# Design review of a minibinder against a poppy pentatricopeptide repeat protein

A histidine near the C-terminal end of the target is the most distinctive residue of this site. Its ring, which can both form hydrogen bonds and lie against nonpolar side chains, sits on a helical surface rich in leucine and isoleucine. The target is the pentatricopeptide repeat-containing protein At1g62680, mitochondrial-like isoform X1, from Papaver somniferum, and the sequence used may be only one domain of it. The binder is a 66-residue minibinder. All structures and binding effects described here are computed, and none has been tested by experiment.

Target sequence: MLIHLTMYWDHYQRKRLILHSKCLVKCLRQVLNLMHIHLSGLCTTGRVGLAIALKNKMGKWNCSPNVVSYSAIIDALCKGGLVEEALVLFSEMLRDSSVVPNVVVYNSLINGLCNSGRLCETKKLLDEMAKRRIYADQITYNSIIHGHCHQLQHIN

Starting binder: NETERKIKKIKKIRKKARILHQLYNILKILLKKTKSESRKKVLKSFISEIRKDIQSLKEQLAKLEQ

Backbone model:
């Protein structure tokens, strides 16, 4: 499925040099839309490594992920216990002027940090959220409370 | 050796206190946002227990750091 999309993308880029048509531009746009959909599907099926590979290929075409795609990959990394990788991708997202993080992305990171026992870093994210006028919601507070209670239970 | 055990115990108590302080602050924020009187009562009770736990840990630290 991913290889199939890559072959179509390469095919249409080659034809851009040969064929001068509105159909080619529409096909390239549709392939980009399908790539965003596949990013979400790869994340929900636990194939986050393939999602990252597709994201990197999109970057080579000057096509950055949208907010939904960044959020899906970050959430999948956090749920897989790969919090450091999620934070690296979040830093990339912050540098991308075409996207703005939302409360959903922050909630994924906070939950990942809590489950990894990195509670001090959740405070830093709450401060960053406030600076960006992204307000914590019920999910945010429940995740932080649960994370703190969990860590208290596991101190020996 | 005993000095090493004492340092480990102090570190554990300080970690607990830090986590409890963070939880206390979060619960105080929730208390301000809560309109339900029955939920406020539960939150106030929880906050009170956390304050007691923090005070107990402070006393333990004072004895160990003498």

The histidine is target H148. The site also takes in a helical stretch from L119 to A130, a loop from I134 to D137, the helix that carries Y141, I144 and I145, and a tip formed by Q151, L152, I155 and N156. The binder has two helices joined by a loop, and at the start it cannot be placed on the target with confidence. Every edit is to the binder, and each variant is made from and compared with the incumbent, the best design up to that point.

1. K11R/K35R/V42Q scores above the starting design and becomes the incumbent. The edits put arginine in place of lysine in helix 1 and in the loop, and a polar glutamine in place of valine in helix 2. None of the new side chains keeps a steady hold on the target, so the contacts do not explain the gain, and no single edit can be credited. The design does now have a modelled pose, with helix 1 running past target Y141, I144, H148 and L152.

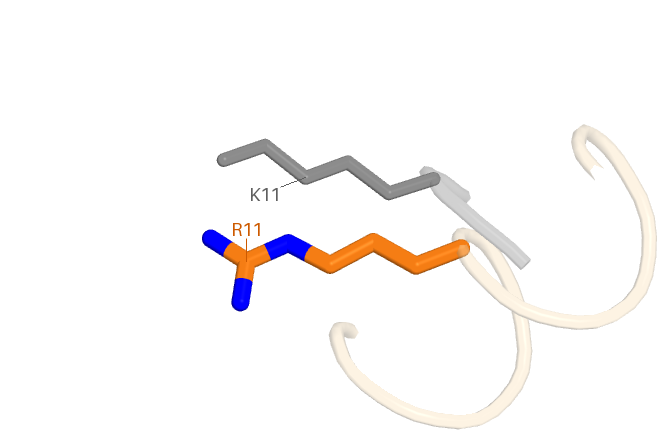
Close-up of K11R, with the old side chain in gray and the new one in orange; target residues, blue in these close-ups, are too distant to be drawn here. Here and below, any dashes link polar atoms that lie close in one sampled model; the description keeps to bonds found in a majority of the models.

2. I26M is predicted to bind worse than the incumbent. Binder I26, in helix 1, rests against target I144, and with methionine there the binder no longer has a reliable placement. Methionine is just as nonpolar but longer and more flexible, so the inference is that its shape fits poorly in this particular pose. I26 stays.

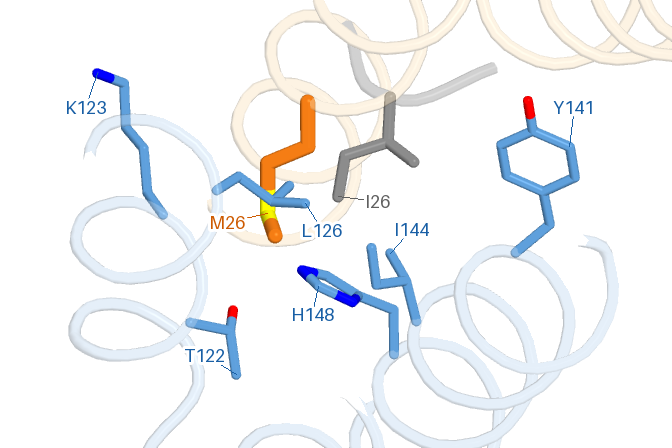
Close-up of I26M with target T122, K123, L126, Y141, I144 and H148.

3. K16Q scores below the incumbent and is dropped. Binder K16 lies across target L152 and I155, where the methylene groups of a lysine can cover nonpolar surface while its charge stays in water. With glutamine the pose becomes uncertain. The shorter side chain may cover these residues less well, although the lost charge could also matter.

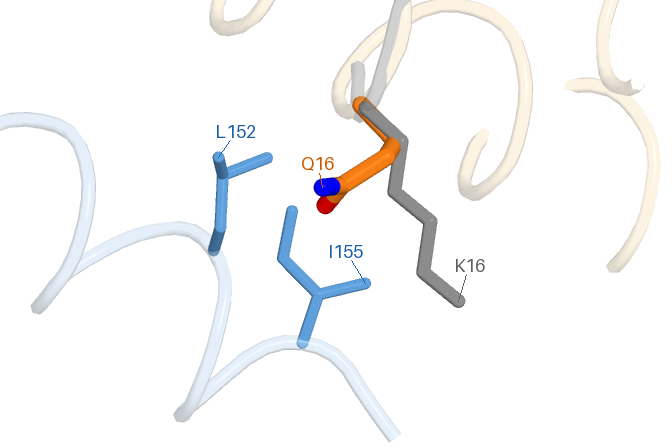
Close-up of K16Q with target L152 and I155, the variant laid onto the earlier design's pose.

4. Q22L/L23Y/L27M is predicted to bind far worse, and the incumbent stands. All three positions face the target from helix 1: Q22 hydrogen-bonds to target H148, L23 touches I145 and H148, and L27 touches I145. The variant removes a polar partner of the histidine and reshapes both leucines, and no dependable pose remains. Any of these changes could be responsible.

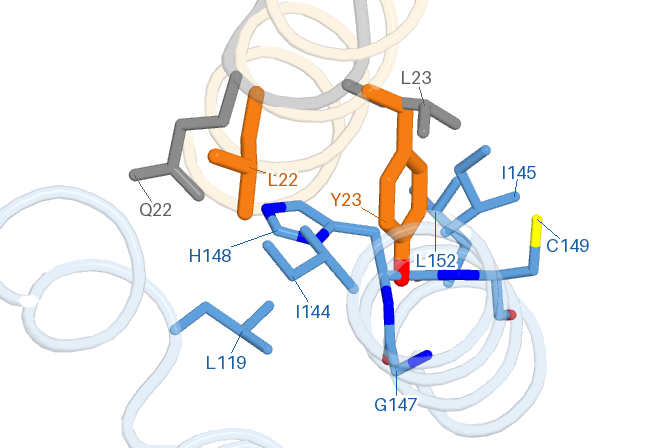
Close-up of L23Y and Q22L with target residues including I144, I145, H148 and L152, the variant laid onto the earlier design's pose.

5. I19S/I29V/K33F falls far below the incumbent and is discarded. Before the edits, binder I19 nestles among target L119, H148 and L152, while I29 in helix 1 and K33 in the loop both lean on Y141. Afterwards the binder has no settled position. A small polar serine in a largely nonpolar niche is a plausible cause, but the edits beside Y141 cannot be cleared.

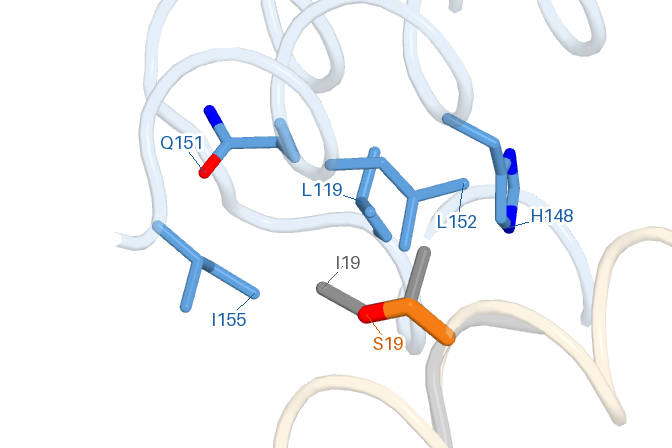
Close-up of I19S with target L119, H148, Q151, L152 and I155, the variant laid onto the earlier design's pose.

6. K15R scores about level with the incumbent, which keeps K15. Lysine and arginine at this helix 1 position both rest on target I155. Each offers a nonpolar stem with a charged end, and the contact appears indifferent to which end it is.

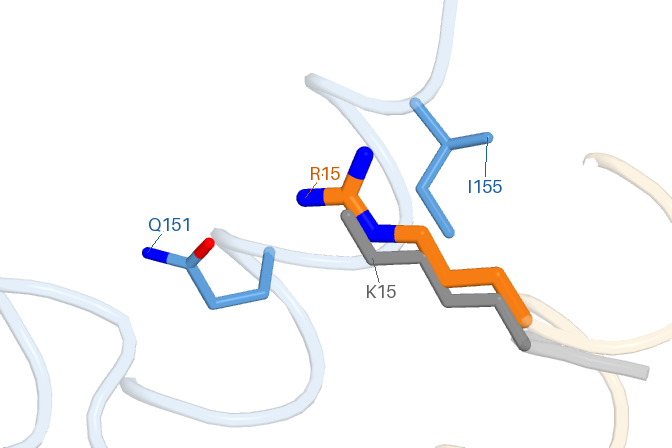
Close-up of K15R with target Q151 and I155.

7. I19F is predicted to bind far worse and is not kept. Here the residue lodged among target L119, H148 and L152 is changed alone, and the pose is no longer trustworthy. Phenylalanine preserves the nonpolar character, which suggests that the trouble is size and shape: a broad, rigid ring may not fit where a compact branched side chain does.

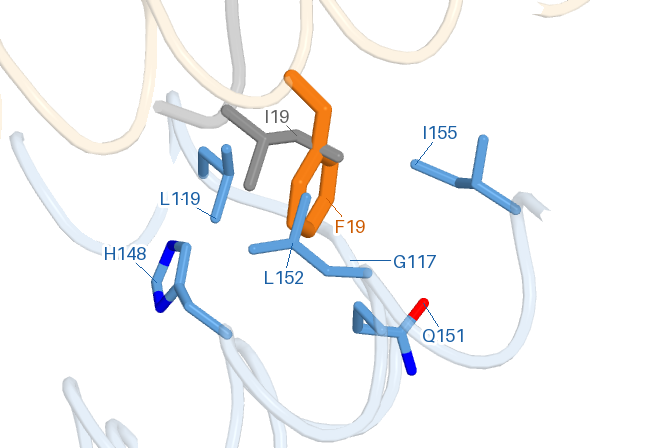
Close-up of I19F with target residues including L119, H148, Q151 and L152.

8. Q22S scores above the incumbent and takes its place. Both glutamine and serine hydrogen-bond to target H148, so the gain does not come from a new partner. Serine may make the bond with less flexibility to give up, or let helix 1 approach with less crowding. Both readings are inferences.

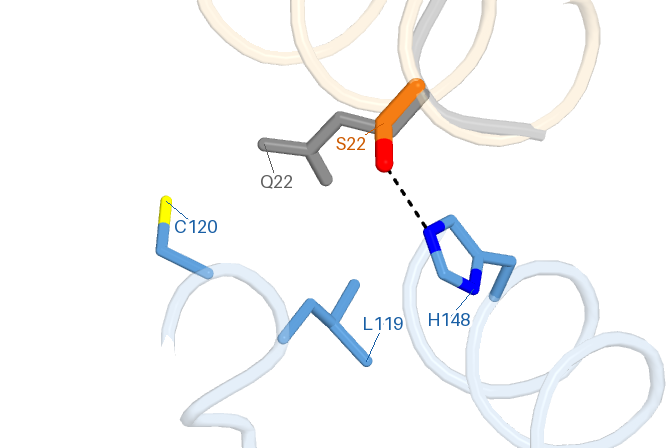
Close-up of Q22S with target L119, C120 and H148.

9. I13T/K33N/L43T is predicted to bind better, and all three edits are carried forward. In the binder loop, K33 only grazes target Y141, whereas N33 sits against A130 and Y135, hydrogen-bonds to the backbone of I134, and pairs its own backbone with that of A136. In helix 2, L43 has no lasting contact, while T43 both touches Y141 and hydrogen-bonds to it. Position 13 stays clear of the target. The whole pose also shifts: binder I19 trades L119 for I155, L23 leaves I145, I26 leaves Y141, L27 reaches Y141, and I29 reaches K123. Short polar side chains seem to suit the target's exposed loop backbone and tyrosine hydroxyl, but the gain belongs to the three edits together.

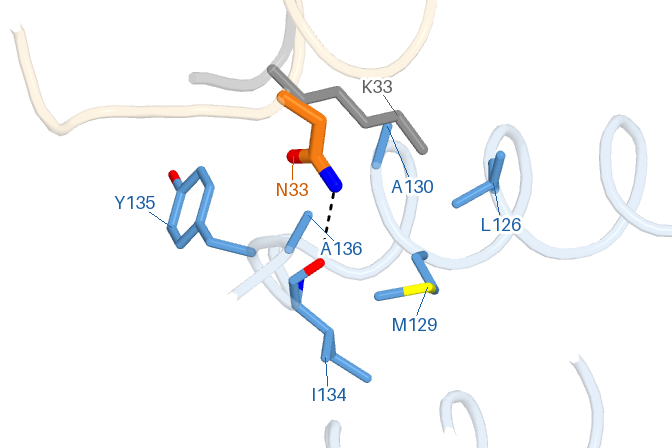
Close-up of K33N with target residues including A130, I134, Y135 and A136, the old binder laid onto the new pose.

10. L30I scores below the incumbent, so leucine remains. Binder L30, late in helix 1, touches target L126 and Y141, and its backbone hydrogen-bonds to Y141. Isoleucine touches only I144. Hydrogen bonds nearby go too, from binder T34 and T43 to Y141 and from R35 to Y135. The two side chains are isomers, so branching next to the backbone is the likely fault, perhaps by disturbing how this end of the helix meets Y141.

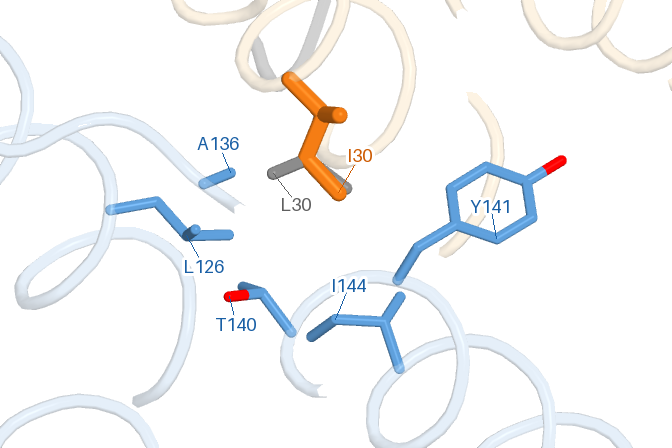
Close-up of L30I with target L126, A136, T140, Y141 and I144.

11. R14K leaves predicted binding essentially unchanged and is not adopted. Neither residue at this helix 1 position engages the target steadily, and the positive charge is conserved, so there is little for the interface to respond to.

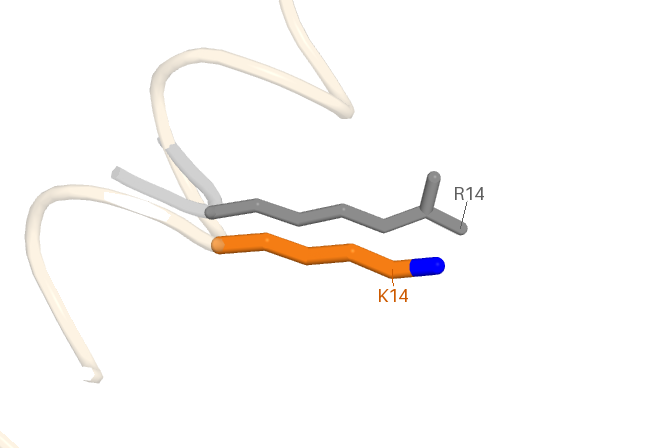
Close-up of R14K, with no target residue near enough to be drawn.

12. I26M, now made on the shifted pose, is predicted to bind better and becomes the incumbent. Binder I26 touches only target I144, whereas M26 extends into the groove between helices and meets L119, T122, K123, L126, I144 and H148. Binder R39 also gains contact with D137, while L30 gives up L126. This is the same edit that scored lower in variant 2, before Q22S and I13T/K33N/L43T were in place. The likely explanation is that the new pose aims position 26 at a space that a long, flexible side chain can fill.

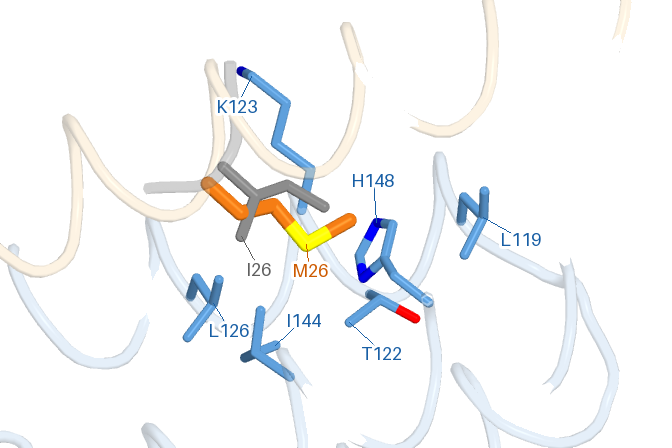
Close-up of I26M with target L119, T122, K123, L126, I144 and H148.

13. I19V scores on a par with the incumbent, and I19 is retained. Valine keeps the contacts with target H148, Q151 and L152 but no longer reaches I155, and binder R39 lets go of D137. Neither loss carries a clear cost. Taken with I19F in the earlier pose, this suggests that the position accepts a slightly smaller aliphatic residue more readily than an aromatic one.

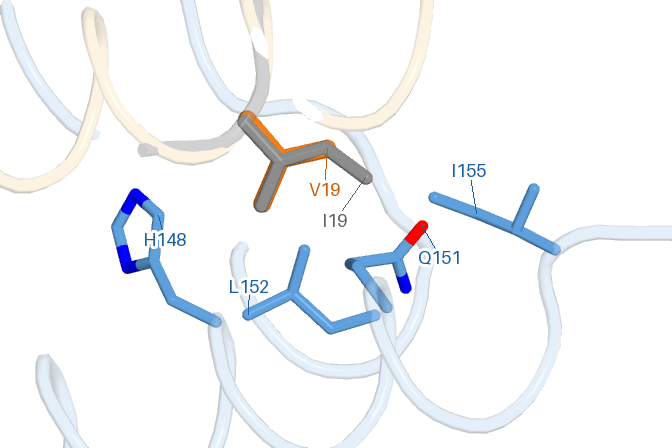
Close-up of I19V with target H148, Q151, L152 and I155.

14. L23Y/M26I/L30A scores far below the incumbent and is set aside. Binder Y23 keeps the leucine's contacts with target I144 and H148, adds L119 and G147, and hydrogen-bonds to Q151 and to the backbone of G147 and H148. However, I26 loses the methionine's reach to H148, and A30 loses Y141, only brushing A136 and I144. Binder L20 gains L152 and L27 gains I144, but I19 and S22 both part from H148, and K12 parts from N156. The tyrosine may displace its neighbors from the histidine while alanine leaves a gap at Y141, though the effects cannot be separated. New hydrogen bonds at one position do not ensure a better design.

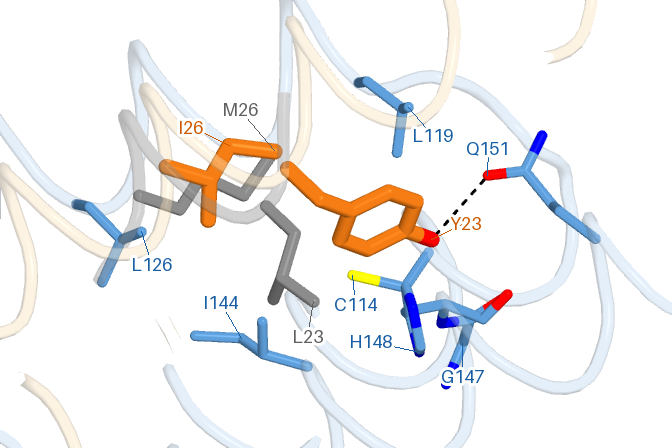
Close-up of M26I and L23Y with target residues including L119, L126, I144, G147, H148 and Q151.

15. K15Q is predicted to bind about as well as the incumbent, which stays. Glutamine lies against target I155 just as lysine does. Since arginine was also neutral in variant 6, this contact seems to need neither a positive charge nor a particular end group.

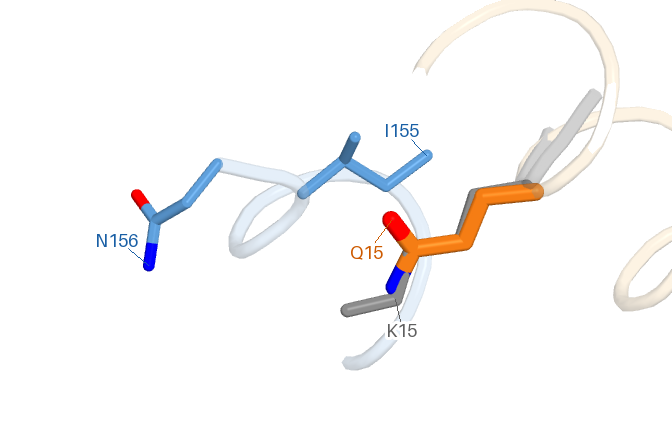
Close-up of K15Q with target I155 and N156.

16. K12Y/I19S/T43Y is predicted to bind far worse and goes no further. Binder Y12 keeps target I155 but loses N156. S19 hydrogen-bonds to Q151 and still touches L152, but gives up H148 and I155. Y43 touches Y141 without the threonine's hydrogen bond. Elsewhere, K16 loses I155, R39 loses D137, and the bond from the L30 backbone to Y141 disappears, so the interface thins at both ends. Both variants containing I19S fare badly, which casts suspicion on serine here without isolating it.

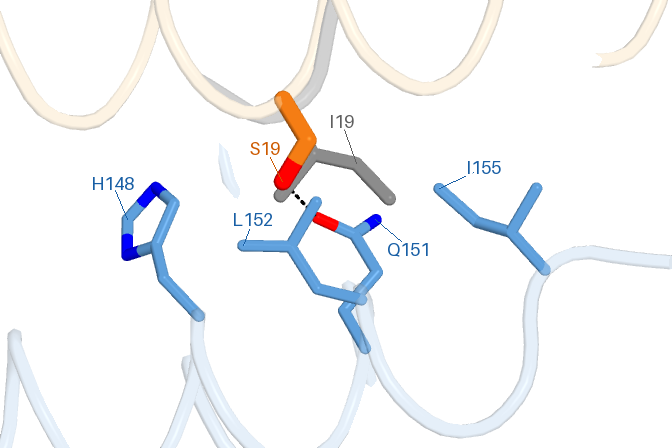
Close-up of I19S with target H148, Q151, L152 and I155.

17. L30F scores about the same as the incumbent and does not replace it. The ring keeps contact with target Y141 and I144 and adds A136 and T140, but the backbone hydrogen bond to Y141 is gone. Binder L27 gains I145 and T34 bonds to the A136 backbone, while N33 loses Y135 and T43 loses its bond to Y141. These changes appear to cancel. Phenylalanine, like leucine, branches farther from the backbone than isoleucine, which fits the idea that shape matters more than bulk here.

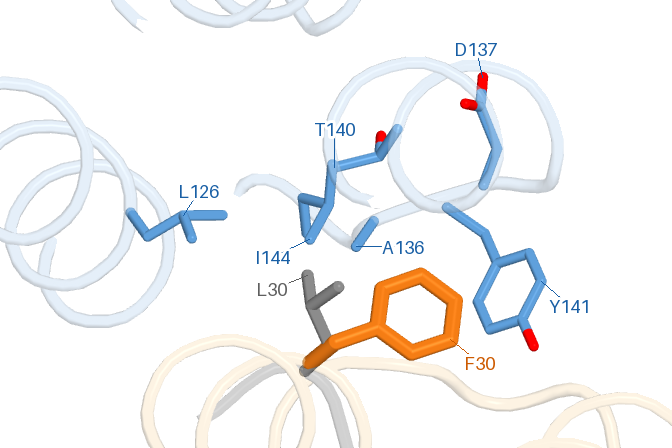
Close-up of L30F with target L126, A136, D137, T140, Y141 and I144.

18. N33T makes no clear difference to predicted binding, and N33 is kept. Threonine retains the contact with target A130 and the backbone pairing with A136, but lacks asparagine's contact with Y135 and its bond to the I134 backbone. Binder L30 regains L126 while losing its hydrogen bond to Y141, and R39 leaves D137. The features that both residues share may therefore matter more than the asparagine amide.

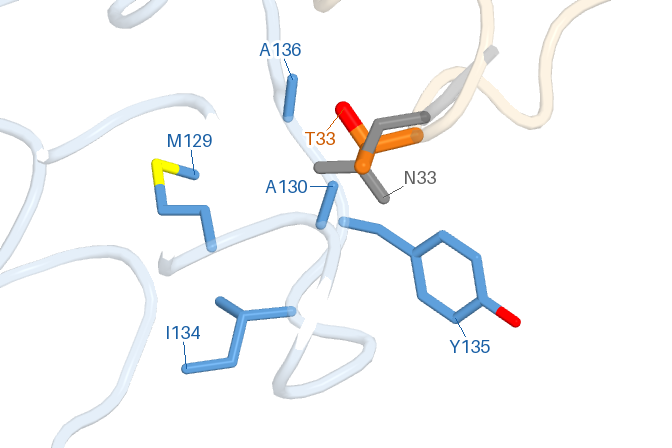
Close-up of N33T with target M129, A130, I134, Y135 and A136.

The best design overall is variant 12, which carries K11R/I13T/Q22S/I26M/K33N/K35R/V42Q/L43T. It scores far above the starting design, and its interface is modelled with confidence.

Final binder: NETERKIKKIRKTRKKARILHSLYNMLKILLKNTRSESRKKQTKSFISEIRKDIQSLKEQLAKLEQ

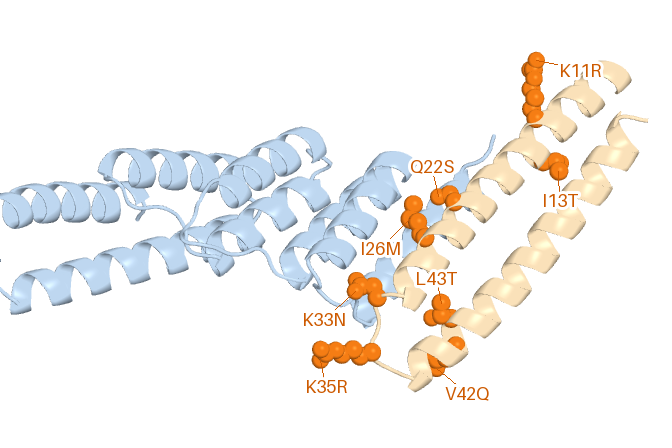
The whole final complex, with the target in pale blue, the binder in pale orange, and side chains that differ from the start as orange spheres.

The predictions favor a binder that lays one helix past target H148 and I144 and surrounds the histidine closely. That means a compact aliphatic residue at binder position 19 (isoleucine or valine), a small hydrogen-bonding serine at 22, and leucine at 23, which is never varied alone. At 26 they favor methionine reaching into the groove lined by target L119, T122, K123 and L126, with I29 alongside, although that preference appears only in the later pose.

Around target Y141, the favored arrangement is L27 with leucine or phenylalanine at 30. Helix 2 supports it through T43 on Y141, R39 on D137, Q138 and Y141, and F46 on I145. In the loop, asparagine or threonine at 33 pairs through its backbone with target A136, and R35 hydrogen-bonds to Y135. At the other end of the site, K12, K15 and K16 cover target I155 and its neighbors. Position 15 accepts arginine or glutamine, whereas 16 is better left as lysine.

The predictions argue against phenylalanine at 19, isoleucine at 30 and glutamine at 16, each of which scores lower on its own. Serine at 19, tyrosine at 23 and alanine at 30 also call for caution, though they appear only in combinations. Above all, the models favor side chains whose shape suits the current pose, so an edit that scored lower before a shift can be worth trying again after it.